Shaping a nanobody against 7,8-dihydroneopterin aldolase

The surface this nanobody covers is made mostly of loops, with short stretches of helix and strand around them. One loop offers a valine and a tyrosine, followed closely by a pair of glutamines. Another carries an isoleucine and a phenylalanine between two acidic residues. The surface belongs to bacterial 7,8-dihydroneopterin aldolase, an enzyme of folate synthesis.

The target: MLEYTIILTNLSLNMEIGVYQQEHGVKQEVLVSVKAKVQLPNPHIEDNIDNVLNYATIKNQIEAIAAKGHIHLVESFADMILSKCMEDKRIKEMRVRVEKTEIFDNAEKVGVEFKRRQA

The starting nanobody: QVQLQESGGGLVQAGGSLRLSCAASGNISSINTMGWYRQAPGKERELVASILRRGRTKYADSVKGRFTISRDNAKNTVYLQMNSLKPEDTAVYYCAAFVLPSGPPPSIDYLFKPYWGQGTQVTVSS

Here is the predicted structure of the unmutated complex.
């Protein structure tokens, strides 16, 4: 069994997100970071992409969710990411962090992080 | 409440310059961030430049080096100096103010409420 963590840090998205009606039709920058714990039954990679989980699939899934339309809550966005990515049962645990940047003069970012495990 | 009054839009030839102004009134002490967004026909409104209360700025990549945001705290006014204008800069430009809540919000989703100006048209002819 091979165990590893896929790490995607500060994926920048311009997307419609927010609870206020004044935010509809407005692109806002959101940073998404992911740690996905992967277990593969075959420990032999053999320099072959087919023997590992492709991290680009995770990136593409996040981008697709962001592009589908206005999302009201960062919590909902994180939940959608977790639900979609973890359809792949090789992902045993996933952390998703959603942040907005440069909002406070004295803080770099503000956001939420969710963790989910397979049953 | 926050009210925003925009001015300075118009028609300009490519390579030209314009200066936009936005004066804020009302509960100005609650404003954390001011900025300029733009919306071309059929597109979503998107950031051009923003400036925090203490002066930190952010620019869209497409305007870096050409546009400069500044604020005059005594007049509660922000400015957008737009140089080297291109036809692609043609849009309605909206002043924005983002207001902090007076008490703890129910979640971070309510942290900043946006207020918008009515918009000013900028048209750059080739």
């Amino acid at each position: 069994m091979l165990e590893y963590t896929i790490i995607l840090t500060n994926l920048s998205l311009n997307m419609e997100i927010g609870v206020y009606q004044q935010e509809h039709g407005v692109k806002q920058e959101v940073l998404v970071s992911v740690k996905a714990k992967v277990q593969l039954p075959n420990p032999h990679i053999e320099d072959n992409i087919d023997n590992v989980l492709n991290y680009a699939t995770i990136k593409n899934q996040i981008e697709a969710i962001a592009a589908k339309g206005h999302i009201h809550l960062v919590e909902s966005f994180a939940d959608m990411i977790l639900s979609k990515c973890m359809e792949d049962k090789r992902i045993k645990e996933m952390r998703v962090r959603v942040e907005k940047t440069e909002i406070f003069d004295n803080a770099e970012k503000v956001g939420v992080e969710f963790k989910r495990r397979q049953a | 409440q926050v009210q925003l009054q925009e001015s300075g839009g118009g028609l300009v030839q490519a390579g030209g310059s314009l200066r936009l102004s936005c004066a804020a009134s009302g509960n100005i002490s609650s404003i954390n961030t001011m900025g300029w967004y733009r919306q071309a026909p059929g597109k979503e409104r998107e950031l051009v430049a923003s400036i925090l209360r203490r002066g930190r700025t952010k620019y869209a990549d497409s305007v870096k080096g050409r546009f400069t945001i500044s604020r005059d705290n005594a007049k509660n006014t922000v400015y957008l100096q737009m140089n080297s204008l291109k036809p692609e800069d043609t849009a309605v430009y909206y002043c924005a103010a983002f207001v902090l809540p007076s008490g703890p919000p129910p979640s971070i989703d309510y942290l900043f409420k946006p207020y918008w100006g009515q918009g000013t048209q900028v048209t750059v002819s080739s």

All structures and binding effects described here are computed predictions, with no laboratory measurement behind them. Residues are numbered sequentially along each chain, rather than by an antibody scheme. Each step makes one or more replacements in the best binder so far, the incumbent.

Step 1. Would you estimate that Y110D, in the binder's CDR3 loop, improves, impairs or maintains binding?

Prediction: it likely impairs binding severely. In the starting design, binder Y110 rests against target V19 and Y20, and its backbone hydrogen-bonds to that Y20. With aspartate there, the nanobody has no reliable placement on the target. A short, charged side chain is probably a poor substitute for a ring covering nonpolar surface. The starting design remains the incumbent.

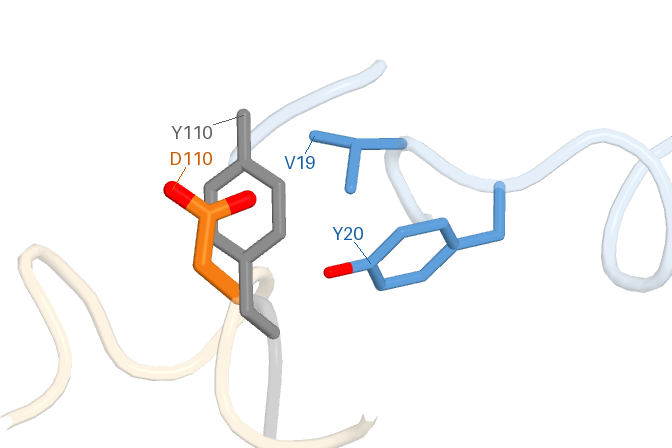
Y110D beside target V19 and Y20, with the old side chain in gray, the new one in orange and target residues in blue. Here and below, any dashes link polar atoms that lie close in one sampled model; the text counts only contacts that most of the models share.

Step 2. Is the Y110W/L111F/F112E variant predicted to be a stronger binder than the incumbent?

Prediction: no, far weaker. These CDR3 positions form a hydrophobic run: Y110 covers target V19 and Y20, L111 meets target F104 and V110, and F112 lies against target I103 and F104. The variant cannot be placed with confidence and is dropped. Putting a charge against that greasy patch is a plausible cause, though the enlarged neighbours could also fit badly.

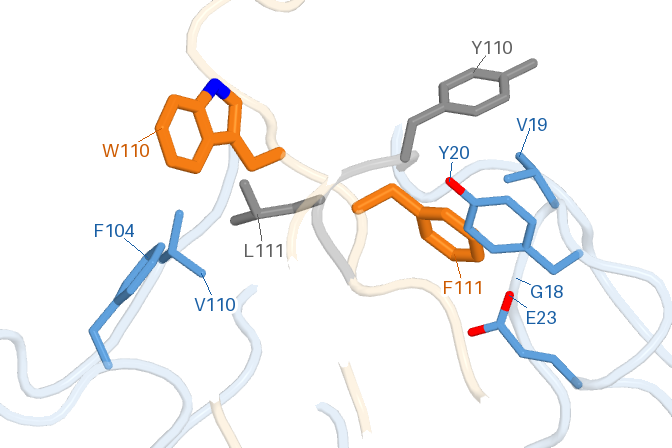
Y110W and L111F laid onto the earlier design's pose, near target V19, Y20, F104 and V110.

Step 3. What would you expect if F98M/L100P were applied to CDR3?

Prediction: expect stronger binding, probably. Binder F98 has no steady contact, whereas M98 settles against target Y20 and Q22. Proline at binder position 100 gives up leucine's contact with target F104.

The framework contacts shift too. Binder Y37 moves from target V26 to Q22, hydrogen-bonding to its backbone, binder L47 takes over V26, and binder E44 no longer sits near the like charge of target E16. Flexible methionine may allow a closer fit, but proline could also be reshaping the loop. Both replacements enter the incumbent.

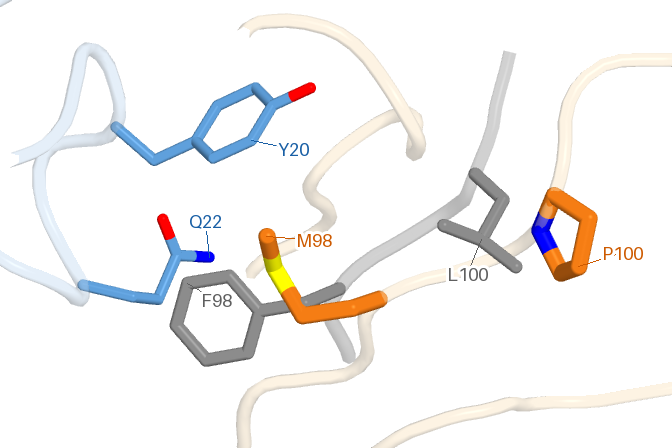
F98M/L100P near target Y20 and Q22, with the old binder laid onto the new pose.

Step 4. Does Y110D, made on this new incumbent, weaken or strengthen the modelled association?

Prediction: it weakens it greatly. Binder Y110 now leans only on target V19, yet aspartate again leaves the nanobody without a dependable pose. Even this reduced contact seems to call for a large, uncharged side chain. Tyrosine stays.

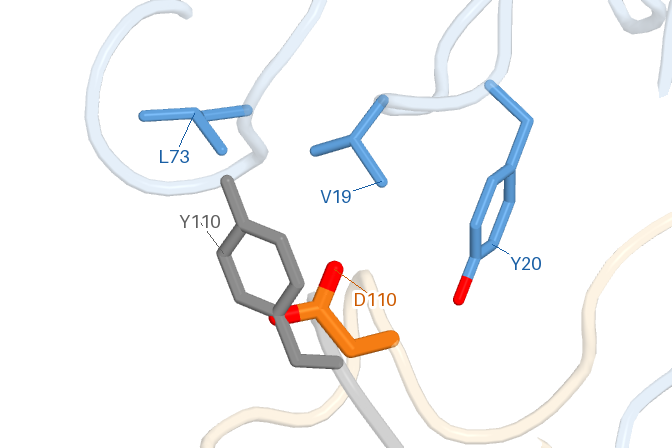
Y110D with target V19, Y20 and L73.

Step 5. Is D109N/K113L likely to improve, impair or maintain binding?

Prediction: it likely impairs binding by a wide margin. In CDR3, D109 lies against target L73 and hydrogen-bonds to the backbone of V74, close to the target's acidic E75. Binder K113 has no lasting contact. Asparagine would remove the charge repulsion, but no convincing complex emerges. Aspartate's hydrogen bond may be worth more than the repulsion costs, or leucine may disturb the loop. Neither replacement is kept.

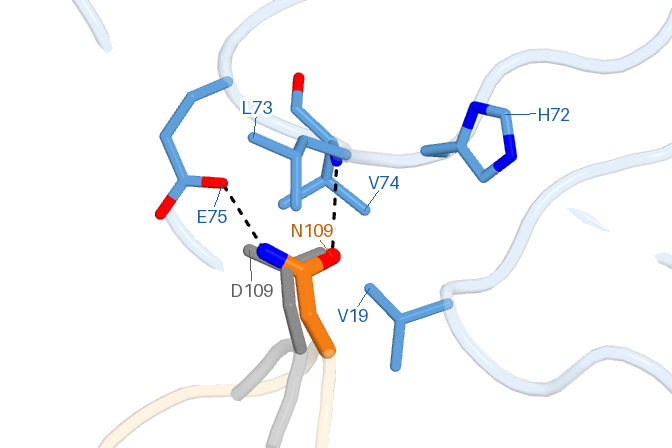
D109N among target V19, H72, L73, V74 and E75.

Step 6. Is the P101R variant expected to bind more strongly than the incumbent?

Prediction: yes, more strongly. Neither proline nor arginine at this CDR3 position holds a steady contact with the target, so the contacts do not explain the gain. R101 is carried forward.

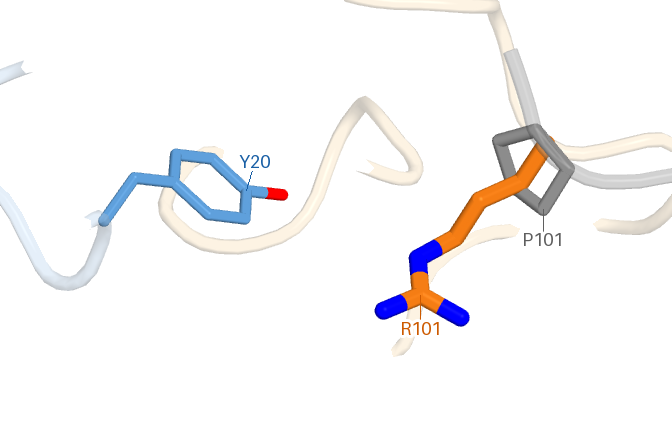
P101R shown with target Y20.

Step 7. What would you expect from G55P/R101K/D109V?

Prediction: expect much weaker binding. In the incumbent, the backbone of G55 in CDR2 hydrogen-bonds to target D105, R101 has no steady partner, and D109 bonds to the backbone of target V74. The variant has no trustworthy placement. Proline restricts the backbone and lacks an amide hydrogen, while valine's side chain cannot hydrogen-bond, so either could be responsible. The incumbent stands.

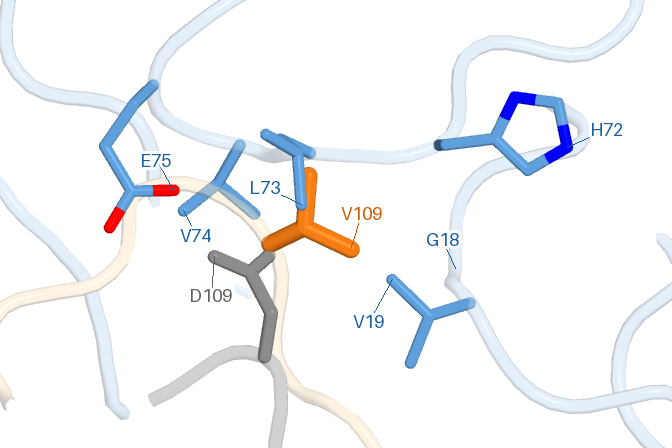
D109V laid onto the earlier design's pose, near target V19, L73, V74 and E75.

Step 8. Does S102G/Y110F weaken or strengthen the predicted association?

Prediction: it does neither. Binder position 102 makes no regular contact as serine or glycine. Binder F110 keeps tyrosine's contact with target V19 and also reaches L73. Set beside the aspartate results, this suggests that the ring matters and its hydroxyl is dispensable. With no clear gain, the incumbent is retained.

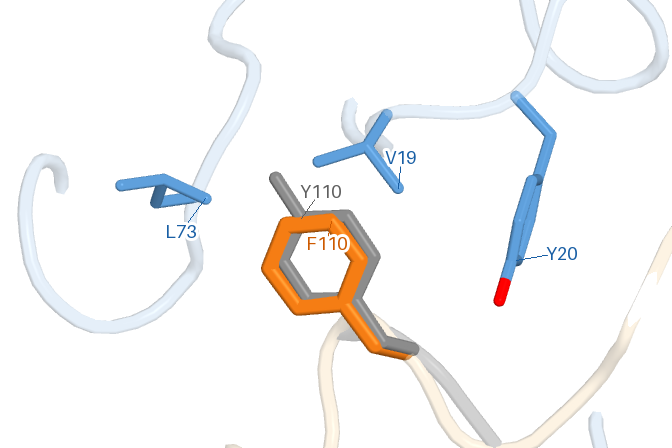
Y110F with target V19, Y20 and L73.

Step 9. Would you estimate that T33K/P106K/P114E improves, impairs or maintains binding?

Prediction: it likely improves binding. Binder P114 touches only target Y20, but E114 lies along Y20, Q21 and Q22 and hydrogen-bonds to the backbone of both glutamines. Binder A96 now also meets target Q22, as do the backbones of binder A97 and Y115 through hydrogen bonds. K33, in CDR1, only grazes that glutamine, and binder position 106 stays out of steady contact.

A carboxylate is a good partner for backbone amides exposed at the start of a helix, which makes E114 a plausible contributor, although this step does not isolate it. All three replacements join the incumbent.

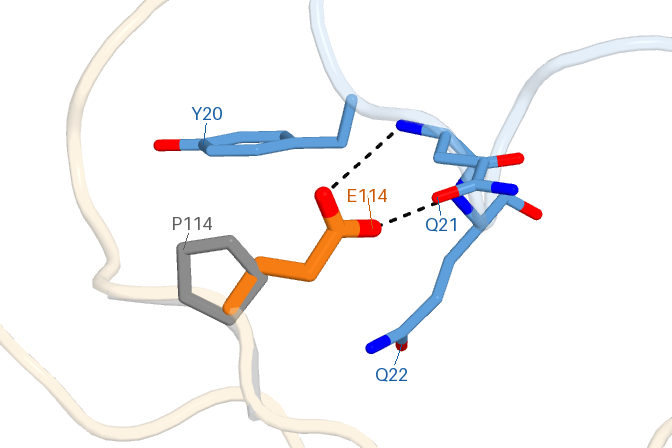
P114E beside target Y20, Q21 and Q22.

Step 10. Is the CDR2 variant L52E/R53N predicted to be a stronger binder than the incumbent?

Prediction: no, far weaker. Binder L52 sits against target F104 and D105. Glutamate loses that packing and brings a negative charge close to target E102 and D105. Binder N53 hydrogen-bonds to D105, which arginine merely brushes, and binder R54 gains a bond to the D105 backbone, but the backbones of binder R54 and G55 release that residue. Repulsion and lost packing probably outweigh the new bonds, and the variant is set aside.

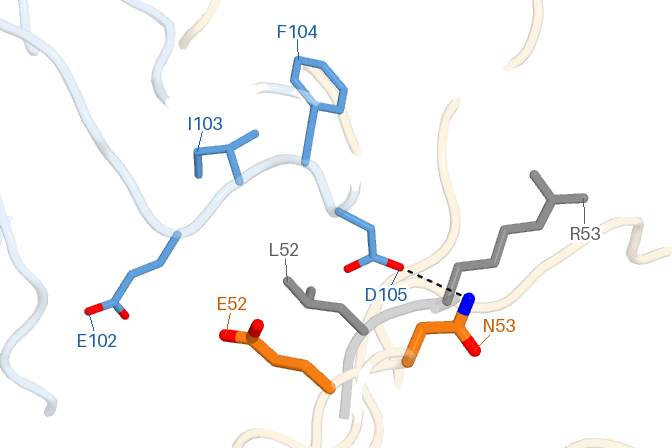
L52E/R53N facing target E102, I103, F104 and D105.

Step 11. What would you expect if E114Y were applied to the binder?

Prediction: expect much weaker binding. The replacement removes the glutamate that bonds to the backbone of target Q21 and Q22, and no reliable pose remains. Because it comes alone, it shows that the modelled interface is sensitive to this position. A bulky ring presumably cannot reproduce the carboxylate's fit. E114 stays.

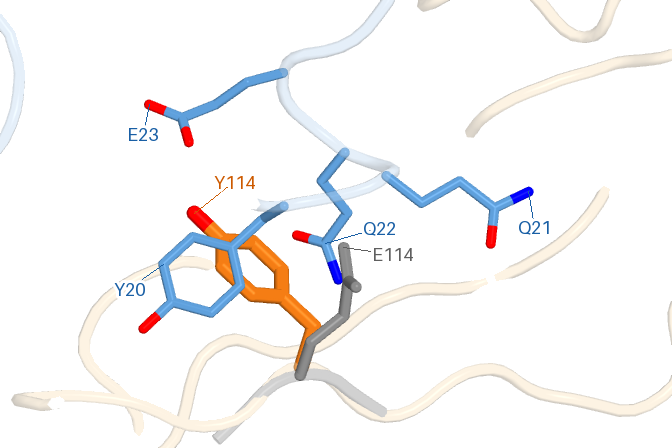
E114Y laid onto the earlier design's pose, with target Y20, Q21, Q22 and E23.

Step 12. Does G55S/R56V/K58R weaken or strengthen the computed association?

Prediction: it weakens it sharply. In the incumbent's CDR2, R56 stretches across target E102 and D105 and hydrogen-bonds to the backbone of T101, while the backbones of binder G55 and R56 bond to target D105. Neither S55 nor V56 keeps a steady contact, and binder L52 slips off D105. Binder R58 preserves lysine's salt bridge to target E102 and its bond to the backbone of target K27, so the damage probably lies at 55, 56 or both. The incumbent is unchanged.

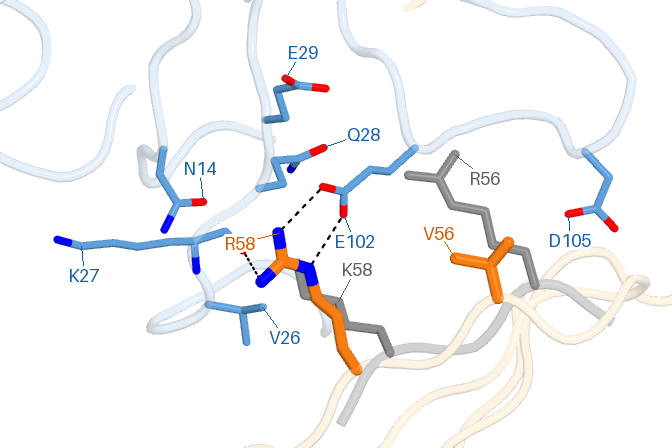
R56V and K58R with target K27, E29, E102 and D105.

Step 13. Is E114I/Y115K likely to improve, impair or maintain binding?

Prediction: it likely impairs binding heavily. Binder E114 engages target Q21 and Q22 through its side chain, while binder Y115 bonds to Q22 through its backbone. The variant cannot be positioned reliably and is discarded. Isoleucine has no polar group to stand in for glutamate, which fits the reading of E114Y, though lysine may add to the loss.

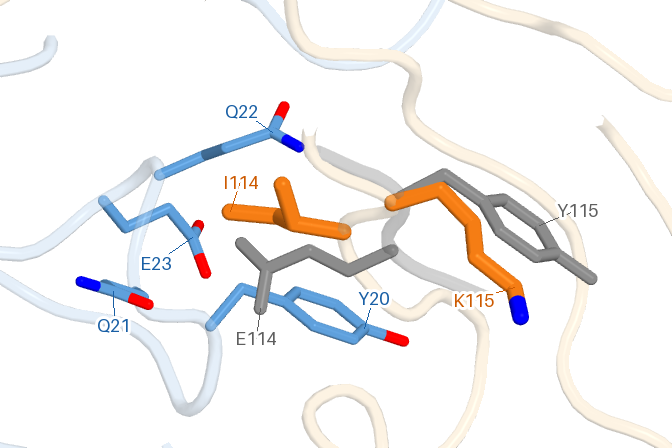
E114I/Y115K laid onto the earlier design's pose, with target Y20, Q21, Q22 and E23.

Step 14. Is L52D/R54I/I108V expected to give a stronger binder than the incumbent?

Prediction: no, a far weaker one. Binder D52 trades leucine's packing for a like charge near target D105. Binder I54 still touches D105, but loses the backbone bond to it and the contact with target N106. In CDR3, the shorter V108 keeps target V110 and G111 but no longer reaches V74. Binder G55 and R56 shed contacts too, despite a new salt bridge from binder R53 to target D105. An acid at 52 is again a suspect, and nothing is carried forward.

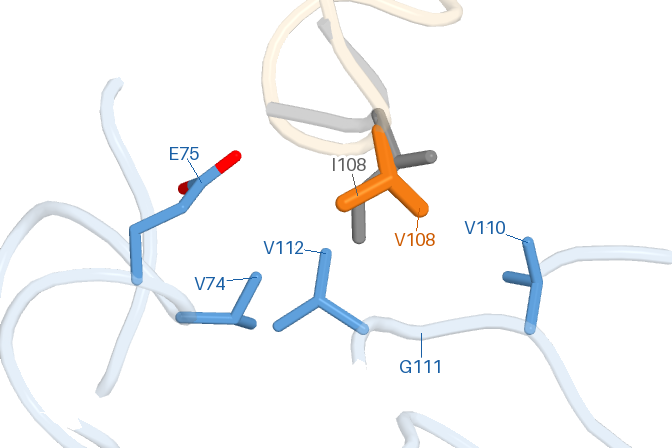
I108V among target V74, E75, V110, G111 and V112.

Step 15. What would you expect from R54L/M98Q/I108P?

Prediction: expect weaker binding, likely. Binder L54 holds on to target D105 but loses N106. Binder Q98 only skims target Y20 and Q22, where methionine packs, and binder P108 exchanges target V74 for V112. New contacts from binder L52 to target I103 and from binder Y110 to target L73 apparently do not compensate. Polar glutamine may suit the tyrosine ring less well than methionine does, but the three effects cannot be separated. The incumbent stays.

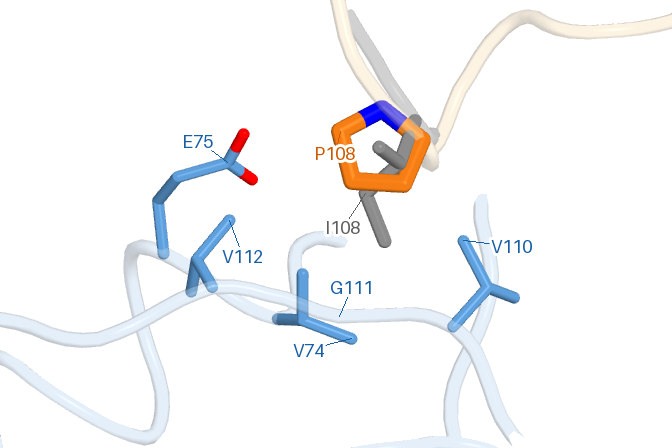
I108P among target V74, E75, V110, G111 and V112.

Step 16. Does R54H/D109I weaken or strengthen the modelled association?

Prediction: it weakens it greatly. Binder H54 reproduces arginine's contacts with target D105 and N106. Binder I109 lies against target V19 and L73 and gains a backbone bond to target Y20, but aspartate's bond to target V74 is gone, and binder I108 loses V74 as well. The contacts point toward position 109, where extra nonpolar surface seems a poor trade for that anchor. The pair is not kept.

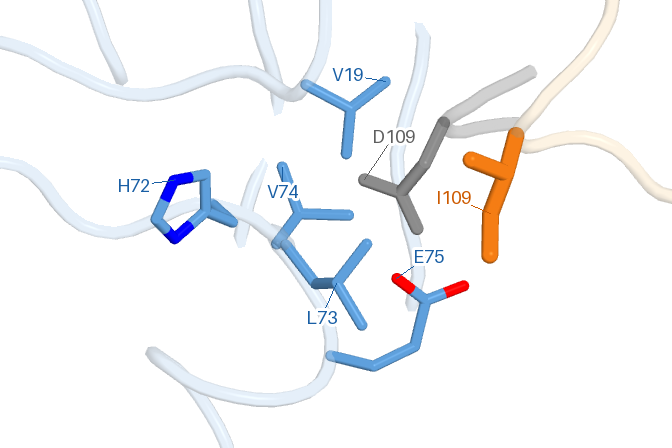
D109I with target V19, H72, L73, V74 and E75.

Step 17. Would you estimate that R54E/D109R improves, impairs or maintains binding?

Prediction: it likely impairs binding severely. Binder R109 turns the repulsion with target E75 into a salt bridge, but abandons target L73 and V74. Binder E54 places an acid against target D105, and the backbone bonds from binder positions 54, 55 and 56 to that residue disappear, although binder R53 forms a salt bridge with it. The new charge pairs seem unable to replace the close fit they displace. The incumbent holds.

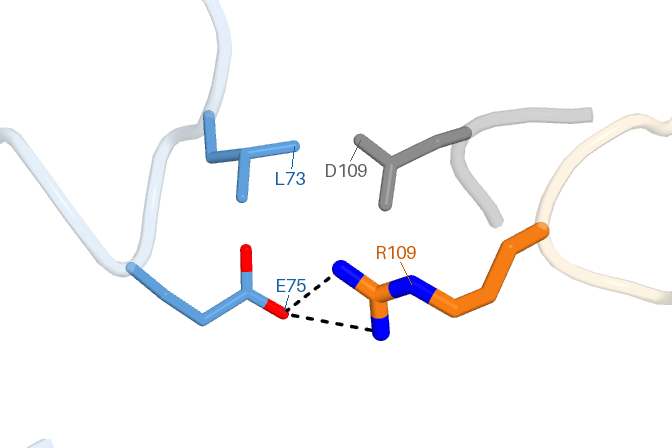
D109R near target L73 and E75, with the old binder laid onto the new pose.

The best design overall is the incumbent from step 9. It carries T33K/F98M/L100P/P101R/P106K/P114E, has a confidently modelled interface, and is predicted to bind far better than the starting nanobody.

Its sequence: QVQLQESGGGLVQAGGSLRLSCAASGNISSINKMGWYRQAPGKERELVASILRRGRTKYADSVKGRFTISRDNAKNTVYLQMNSLKPEDTAVYYCAAMVPRSGPPKSIDYLFKEYWGQGTQVTVSS

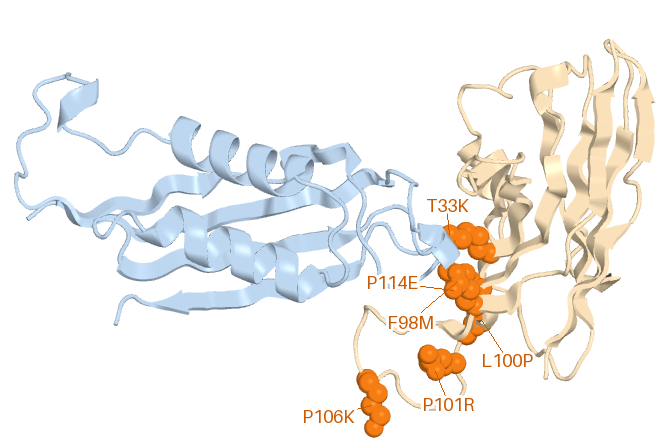
The whole final complex, with the target in pale blue, the binder in pale orange and side chains that differ from the start as orange spheres.

The predictions favor a binder that grips the target's Y20 to Q22 stretch with both packing and hydrogen bonds. Glutamate at binder position 114 is the clearest preference there, with methionine at 98 supported less directly. Against the target's nonpolar V19, V74, I103, F104 and V110, they favor a hydrophobic CDR3 face: I108, tyrosine or phenylalanine at 110, L111 and F112. They also prefer arginine to proline at binder position 101, for reasons the contacts do not reveal.

Facing the target's acidic E102 and D105, the predictions favor keeping CDR2's nonpolar L52, flexible G55 and long, basic R56 and K58. Binder D109 appears worth keeping despite its acidic neighbour, since every variant lacking it fares far worse, though each has other replacements too. The things to avoid are aspartate at 110, bulky hydrophobic residues at 114 and, on the evidence of combined replacements, acids at 52, 54 or 112 and salt bridges gained at the cost of backbone hydrogen bonds.